Scientist: The target is the UPF0235 protein AUJ89_03740: MKLINIKVIANAKRNEVIEEEGRLKVRCRAPAVEGKANKAVIALLAKHLDVKKSRIKIGRGEKSAEKVIEVHF

The starting nanobody, numbered sequentially along its chain, is: QLQLVESGGGLVQAGGSLRLSCTASGRTKSMGWFRQGPGKEREFVARITILVGITYYADSVKGRFTISRDNAKNTLYLQMNSLKSEDTAVYYCAARPLTDDPGQDEYYSWGKGTRVTVSS

In silico complex, binder last:
């Protein structure tokens, strides 16, 4: 299992993943509504990391813009 | 278009070691190695995801081959130890590009290959 720190920006103009020092910034168009932003974040990370969505879980910060993502192998 | 250039192939005796290299011309989200032996279809050997470093190996090479990457040189390596005659093949570097273009990241880009011959 690998851990990735991320910062989520919901209601963004475009979907994108930006690599920063020590974390990923994830901009998603999805609203900051329970579940919708988190689902979008998992999809964007899976595409960016080239892993299946099923390998990605939110370990900490499910309701926070700052999250710890678990990548399971 | 992403270009991949392999090197390091050659003739080696069984039980020996060889290291393959592959340099990519652009950013990638994963890189790997495939091989095609005489009279066989191209088969997966190993892959590494670039950002998180998750590695995958074909069962036939586990414990003998190690995939790695030098991010500063944008270079992929395959360390091949305890080589067997059945490892004789053309080894192809492959990568999925890191791009937002629709469909462009679904396909591997391929190198031209480097030949590895393992003599008994």

Colleague: Every structure and effect here comes from a computed prediction of the interface, not a measurement.

Scientist: How is predicted binding affected by changing the binder's Ser30 to Ile and Leu98 to Met?

Colleague: Very negatively. Ser30 hydrogen-bonds to the target's Asp50, and Leu98 rests against the target's His48. Isoleucine cannot make that hydrogen bond, which may matter, but the mutant has no reliable pose and the two effects cannot be separated. The starting sequence remains the working design.

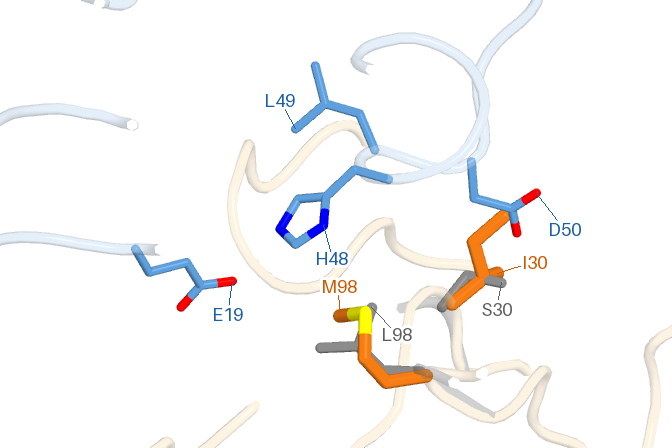
Ser30 to Ile and Leu98 to Met are overlaid on the earlier pose, with old side chains gray, new ones orange, and target Glu19, His48, Leu49 and Asp50 blue. In every panel, a dashed line is a polar contact in that particular model; the text counts only contacts that most of the models share.

Scientist: Suppose I claim that Ser30 to Tyr alone makes a better predicted binder. Do you agree?

Colleague: I disagree; it is predicted to bind far worse, and its placement is uncertain. Tyrosine keeps a hydroxyl but carries it beyond a bulky ring, probably too far out to replace serine's bond to target Asp50.

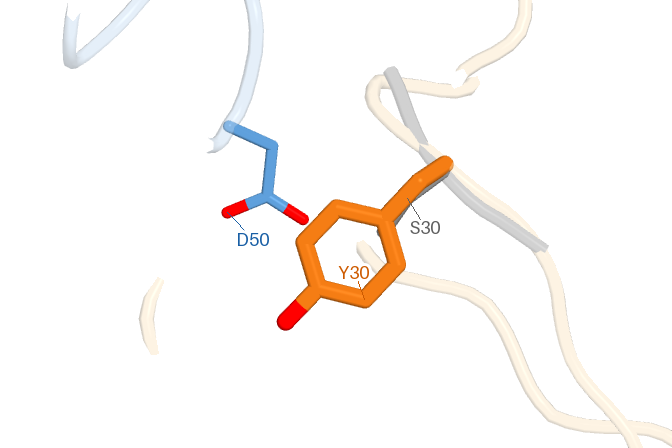
Ser30 to Tyr is overlaid on the earlier pose beside target Asp50.

Scientist: Is modelled binding tighter or looser after Thr49 to Ala with Ile54 to Leu?

Colleague: Tighter, and both enter the working design. Binder residue 49 only grazes target Leu49, Asp50 and Val51 either way. Ile54 touches target Phe73, while Leu54 also reaches Val51 and Arg55. The binder's Val52 gains contact with Phe73, though its Leu51 leaves target Leu24. Leucine branches farther from the backbone and may fit this patch better, but neither mutation is tested alone.

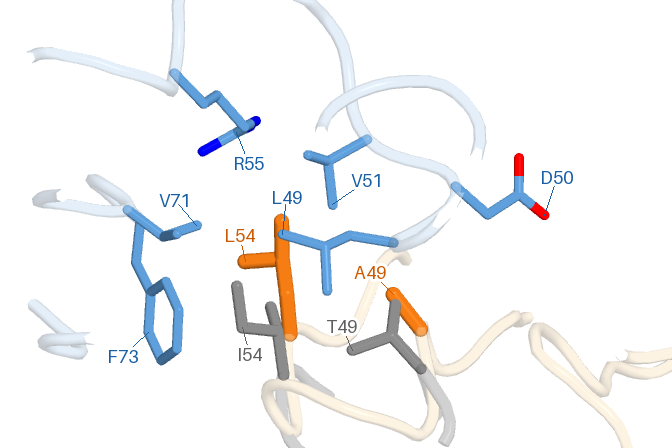
Ile54 to Leu and Thr49 to Ala appear with target Leu49, Asp50, Val51, Arg55 and Phe73.

Scientist: Does Leu98 to His disrupt the predicted association?

Colleague: Yes, it weakens it, so leucine stays. In the working design, Leu98 only brushes target Glu19 and His48. Histidine lies against Glu19 and hydrogen-bonds to it, while packing against target Asp50 passes from the binder's Lys29 to its Arg96. These contacts don't readily explain the decline.

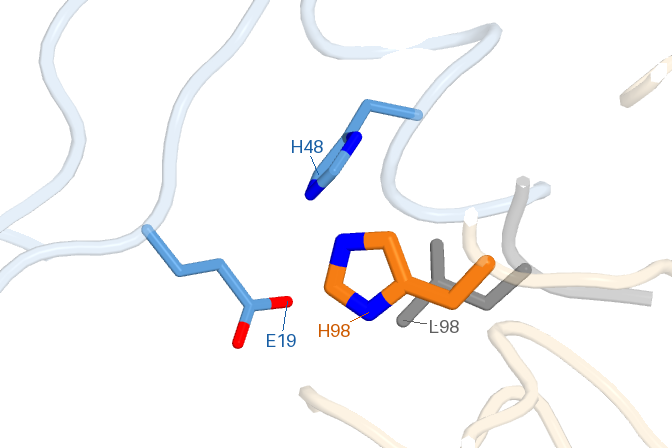
Leu98 to His is shown near target Glu19 and His48.

Scientist: Does the mutant with Leu51 to His and Gly53 to Ile lose predicted affinity?

Colleague: Yes, a great deal, and no dependable pose emerges. Leu51 sits against target His48 and Leu49, and Gly53 just skims target Phe73. Histidine makes a greasy contact more polar, while isoleucine adds bulk and restricts the backbone. Either could be responsible.

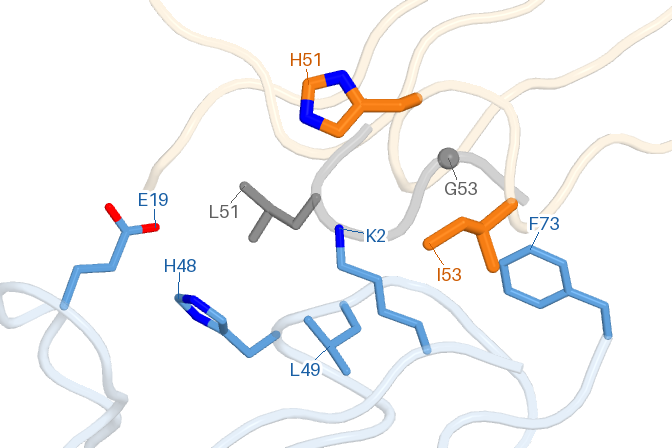
Leu51 to His and Gly53 to Ile are overlaid on the earlier pose near target His48, Leu49 and Phe73.

Scientist: What does Val52 to Ile do to computed binding?

Colleague: It weakens it. Valine touches target Lys2, Leu49, Val71 and Phe73. Isoleucine keeps Leu49 and picks up target Val51, but loses the others. Both side chains are hydrophobic, so the extra carbon probably spoils the fit.

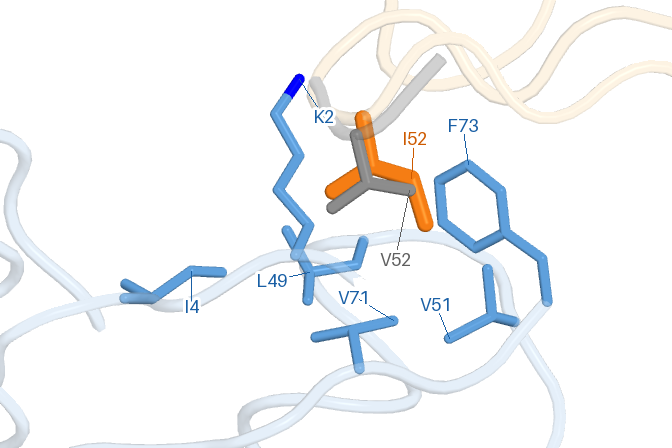
Val52 to Ile appears among target Lys2, Ile4, Leu49, Val51, Val71 and Phe73.

Scientist: My claim is that Leu51 to Pro improves predicted binding. Agree or disagree?

Colleague: Disagree; it comes out far worse and cannot be placed with confidence. Proline lacks the reach that brings leucine against target His48 and Leu49, and its ring constrains the backbone, so it may also distort the loop.

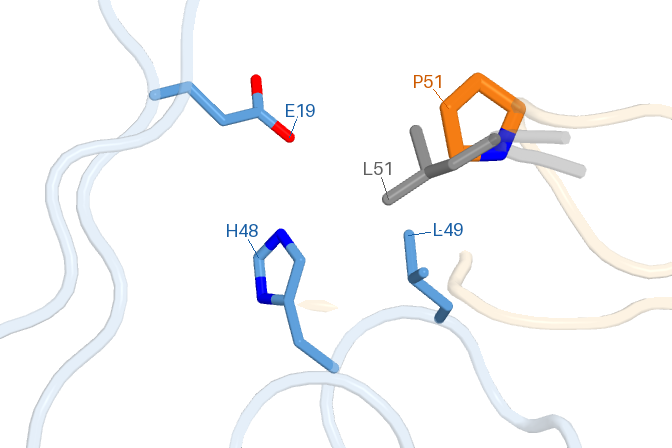
Leu51 to Pro is overlaid on the earlier pose near target Glu19, His48 and Leu49.

Scientist: Should we expect tighter or looser binding from Leu51 to His with Arg96 to Glu?

Colleague: Much looser, in a prediction that gives no trustworthy pose. Arg96 forms a salt bridge with target Asp50, and glutamate would put like charges together. Repulsion is plausible, but replacing the leucine beside target His48 and Leu49 could contribute too.

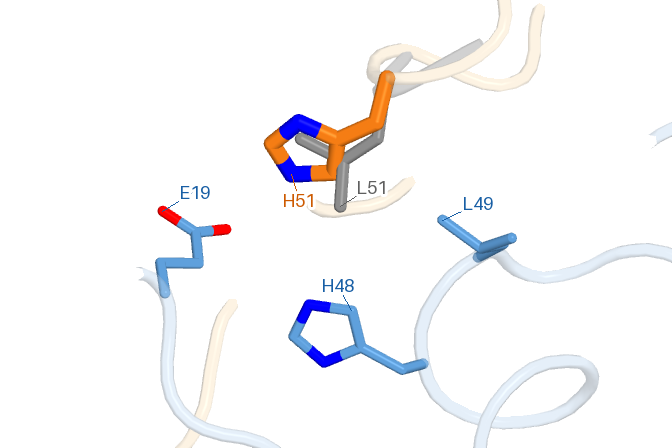
Leu51 to His is set on the earlier pose beside target Glu19, His48 and Leu49.

Scientist: Do Arg27 to Tyr and Ala49 to Leu disrupt the modelled association?

Colleague: Yes, severely, leaving the pose unresolved. Arg27 makes a salt bridge with target Glu19, which neutral tyrosine cannot keep. Ala49 lies at the fringe of target Leu49, Asp50 and Val51, where leucine might be too large. The pairing leaves the cause open.

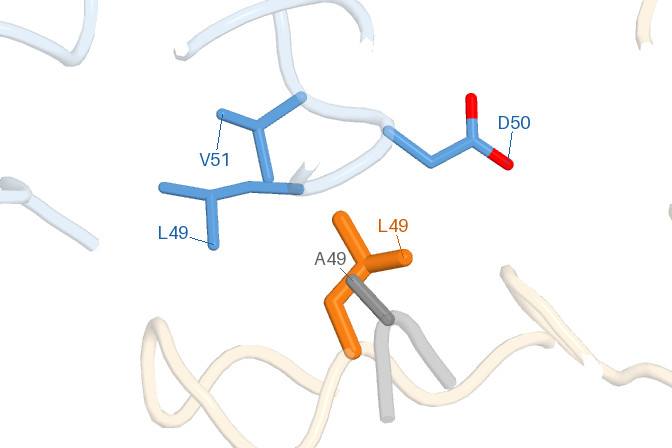
Ala49 to Leu is overlaid on the earlier pose near target Leu49, Asp50 and Val51.

Scientist: Does Asp100 to Asn cost any predicted affinity?

Colleague: No, predicted affinity rises, and Asn100 joins the working design. Aspartate has no consistent target contact. Asparagine meets target Glu16 and hydrogen-bonds to the backbone of Val17, while binder Leu98 settles against target His48. The neutral amide can donate a hydrogen bond and probably approaches this acidic stretch more easily.

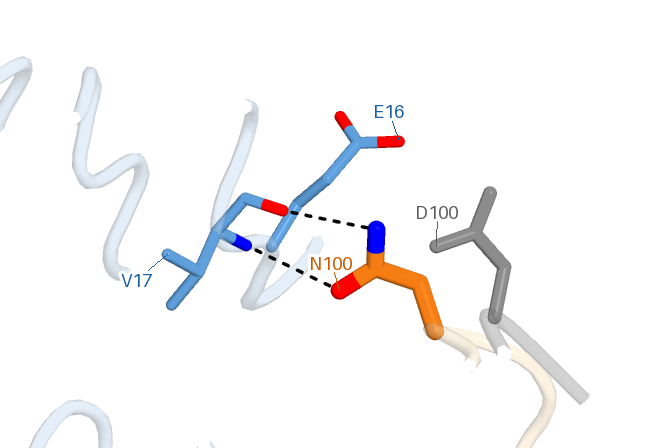
Asp100 to Asn is shown with target Glu16 and Val17.

Scientist: How does predicted binding respond to Leu54 to Thr?

Colleague: It falls sharply. Leucine contacts target Arg55 and Phe73, whereas threonine keeps only Phe73. The binder's Val52, Leu98 and Asn100 also lose their packing against target Phe73, His48 and Glu16, respectively. A short, polar side chain seems to cover this patch too poorly to hold the rest in place.

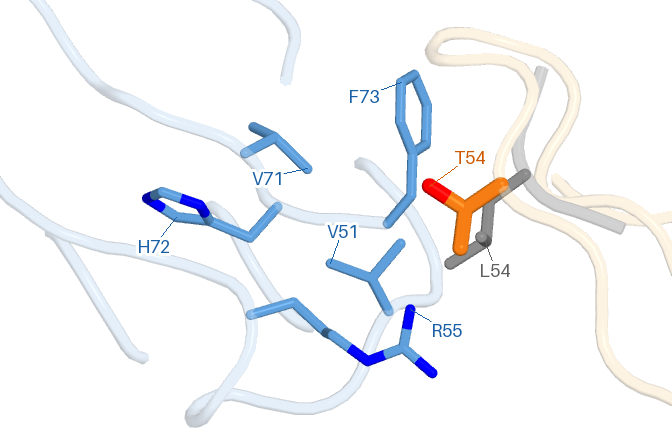
Leu54 to Thr appears with target Val51, Arg55, Val71, His72 and Phe73.

Scientist: Say Lys29 to Asn with Leu98 to Phe gives a better predicted binder. Would you agree?

Colleague: No, it is predicted to be far worse. Lys29 hydrogen-bonds to the backbone of target Lys47 and leans on Asp50; asparagine bonds to the backbone of target His48 instead. Phe98 keeps leucine's His48 contact and adds target Glu19. Despite other new contacts, binder Asn100 loses its bond to target Val17, and binder Asp105 its salt bridge to Lys47. Those losses may outweigh the gains, though I can't assign them to either mutation.

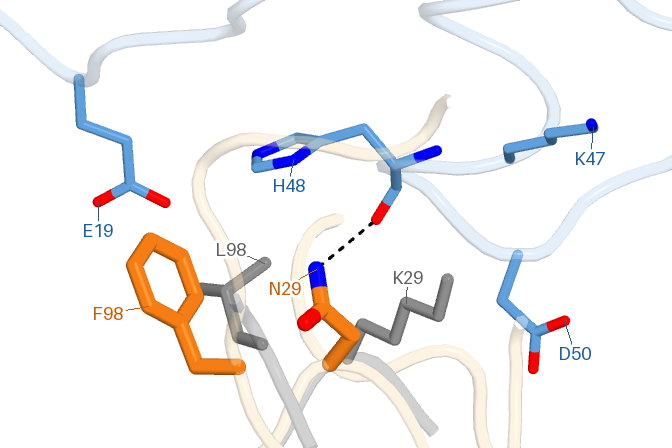
Lys29 to Asn and Leu98 to Phe appear with target Glu19, Lys47, His48 and Asp50.

Scientist: Tighter or looser in the prediction after Lys29 to Thr alone?

Colleague: Far looser, with no settled pose. Threonine is probably too short to reproduce lysine's reach to the backbone of target Lys47 and its contact with Asp50. Lysine stays.

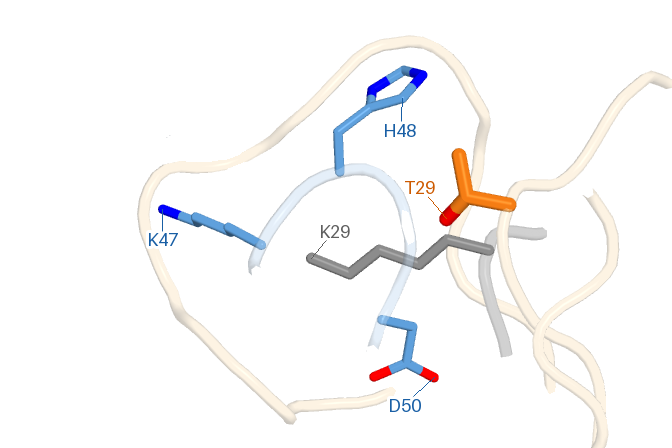
Lys29 to Thr is shown near target Lys47, His48 and Asp50.

Scientist: Is the computed association disrupted by Arg96 to Lys with Leu98 to Arg?

Colleague: No, it is promoted, and both carry forward. Lys96 keeps the salt bridge to target Asp50 and also packs against it. Arg98 trades leucine's contact with target His48 for packing and a salt bridge at Glu19. Binder Asn100 leaves target Glu16 and now bonds to Val17 backbone to backbone; binder Pro102 gains target Leu44, while binder Leu51 loses His48. Pairing both acids with positive charges plausibly helps, though the gain belongs to the two mutations together.

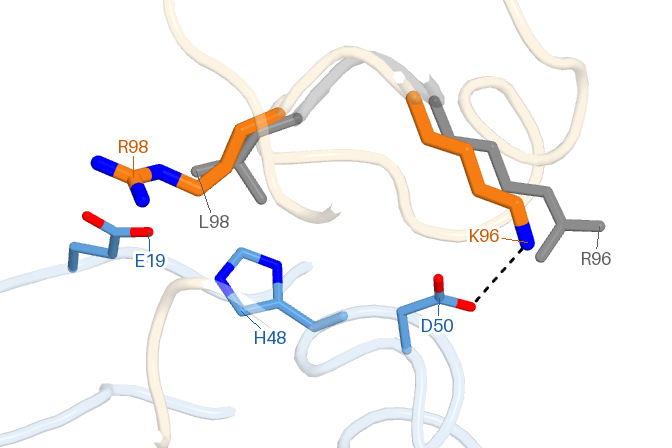
Leu98 to Arg and Arg96 to Lys appear with target Glu19, His48 and Asp50.

Scientist: Is the Leu51 to Tyr mutant expected to lose affinity?

Colleague: No, it is expected to gain, and it becomes the working design. Leucine at this stage touches target Glu19 and Leu49. Tyrosine keeps both, adds target Ile4 and Leu24, and hydrogen-bonds through its backbone to target Lys2. The backbone of binder Thr99 also bonds to target His48. The broad ring seems to cover more of this largely hydrophobic surface.

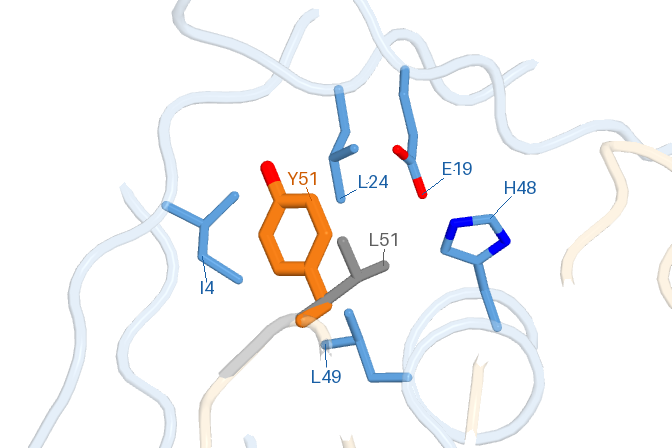
Leu51 to Tyr appears among target Ile4, Glu19, Leu24, His48 and Leu49.

Scientist: How is modelled binding affected by Ser30 to Gly?

Colleague: Very negatively. Serine's hydrogen bond and packing at target Asp50 dwindle to a glancing touch. Binder Ala49 gains contact with Asp50, but Lys29 loses it, and the binder's Thr99 and Asn100 lose their backbone bonds to target His48 and Val17. Since tyrosine also fares badly, this position appears to need a hydroxyl on a small side chain.

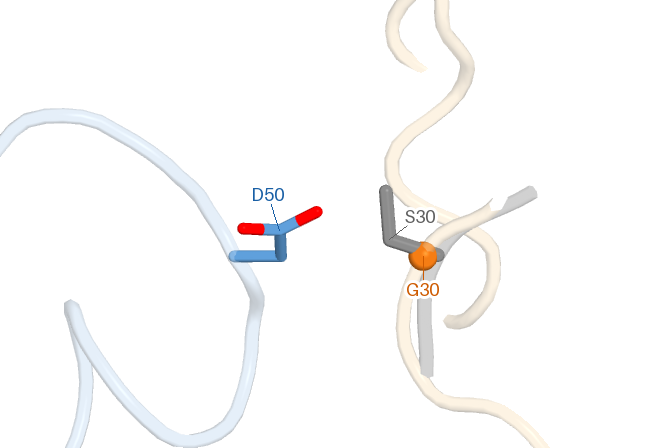
Ser30 to Gly is shown beside target Asp50.

Scientist: I propose that Asp101 to Glu beats the working design in predicted binding. Agree or disagree?

Colleague: Disagree; it is predicted to bind worse. Aspartate only grazes target Arg14, and glutamate finds no lasting partner. Binder Arg98 gains packing on target Glu19, but Thr99 loses its bond to target His48, and Asn100 its hold on target Val17 and Ile18. The longer side chain may unsettle the loop carrying those neighbours.

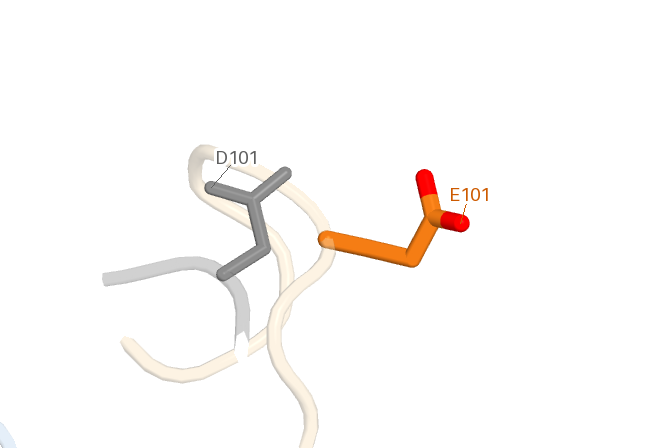
Asp101 to Glu is shown with the old binder overlaid on the new pose and no target residue near enough to draw.

Scientist: Which design ranks highest overall?

Colleague: The one combining Thr49 to Ala, Leu51 to Tyr, Ile54 to Leu, Arg96 to Lys, Leu98 to Arg and Asp100 to Asn. It ranks far above the start, with a confidently predicted interface: QLQLVESGGGLVQAGGSLRLSCTASGRTKSMGWFRQGPGKEREFVARIAIYVGLTYYADSVKGRFTISRDNAKNTLYLQMNSLKSEDTAVYYCAAKPRTNDPGQDEYYSWGKGTRVTVSS

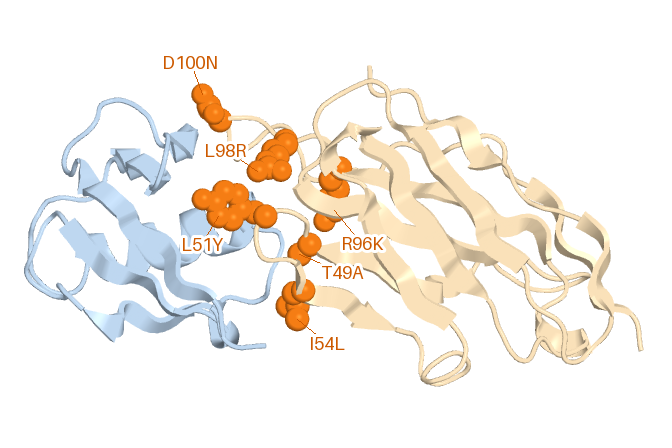
The final complex shows the target in pale blue and the binder in pale orange, with side chains that differ from the start as orange spheres.

Scientist: So what does this target want from a binder?

Colleague: The predictions favor a polar cluster around target Asp50: the binder's small Ser30 for a hydrogen bond, Arg47 and Lys96 for salt bridges, and the long Lys29, which also reaches the backbone of target Lys47. Target Glu19 pairs with binder Arg27 and Arg98, and neutral Asn100 is preferred to aspartate beside target Val17.

They also favor well-fitted hydrophobic packing: the binder's aromatic Tyr51 over target Ile4, Leu24 and Leu49, its compact Val52 against target Val71 and Phe73, and its Leu54 against target Arg55 and Phe73.

On the binder, they argue against tyrosine or glycine at 30, threonine at 29 or 54, proline at 51, histidine at 98, and lengthening 52 or 101. Removing the positive charge at 27 or reversing it at 96 also looks risky, though that evidence comes only from paired mutations.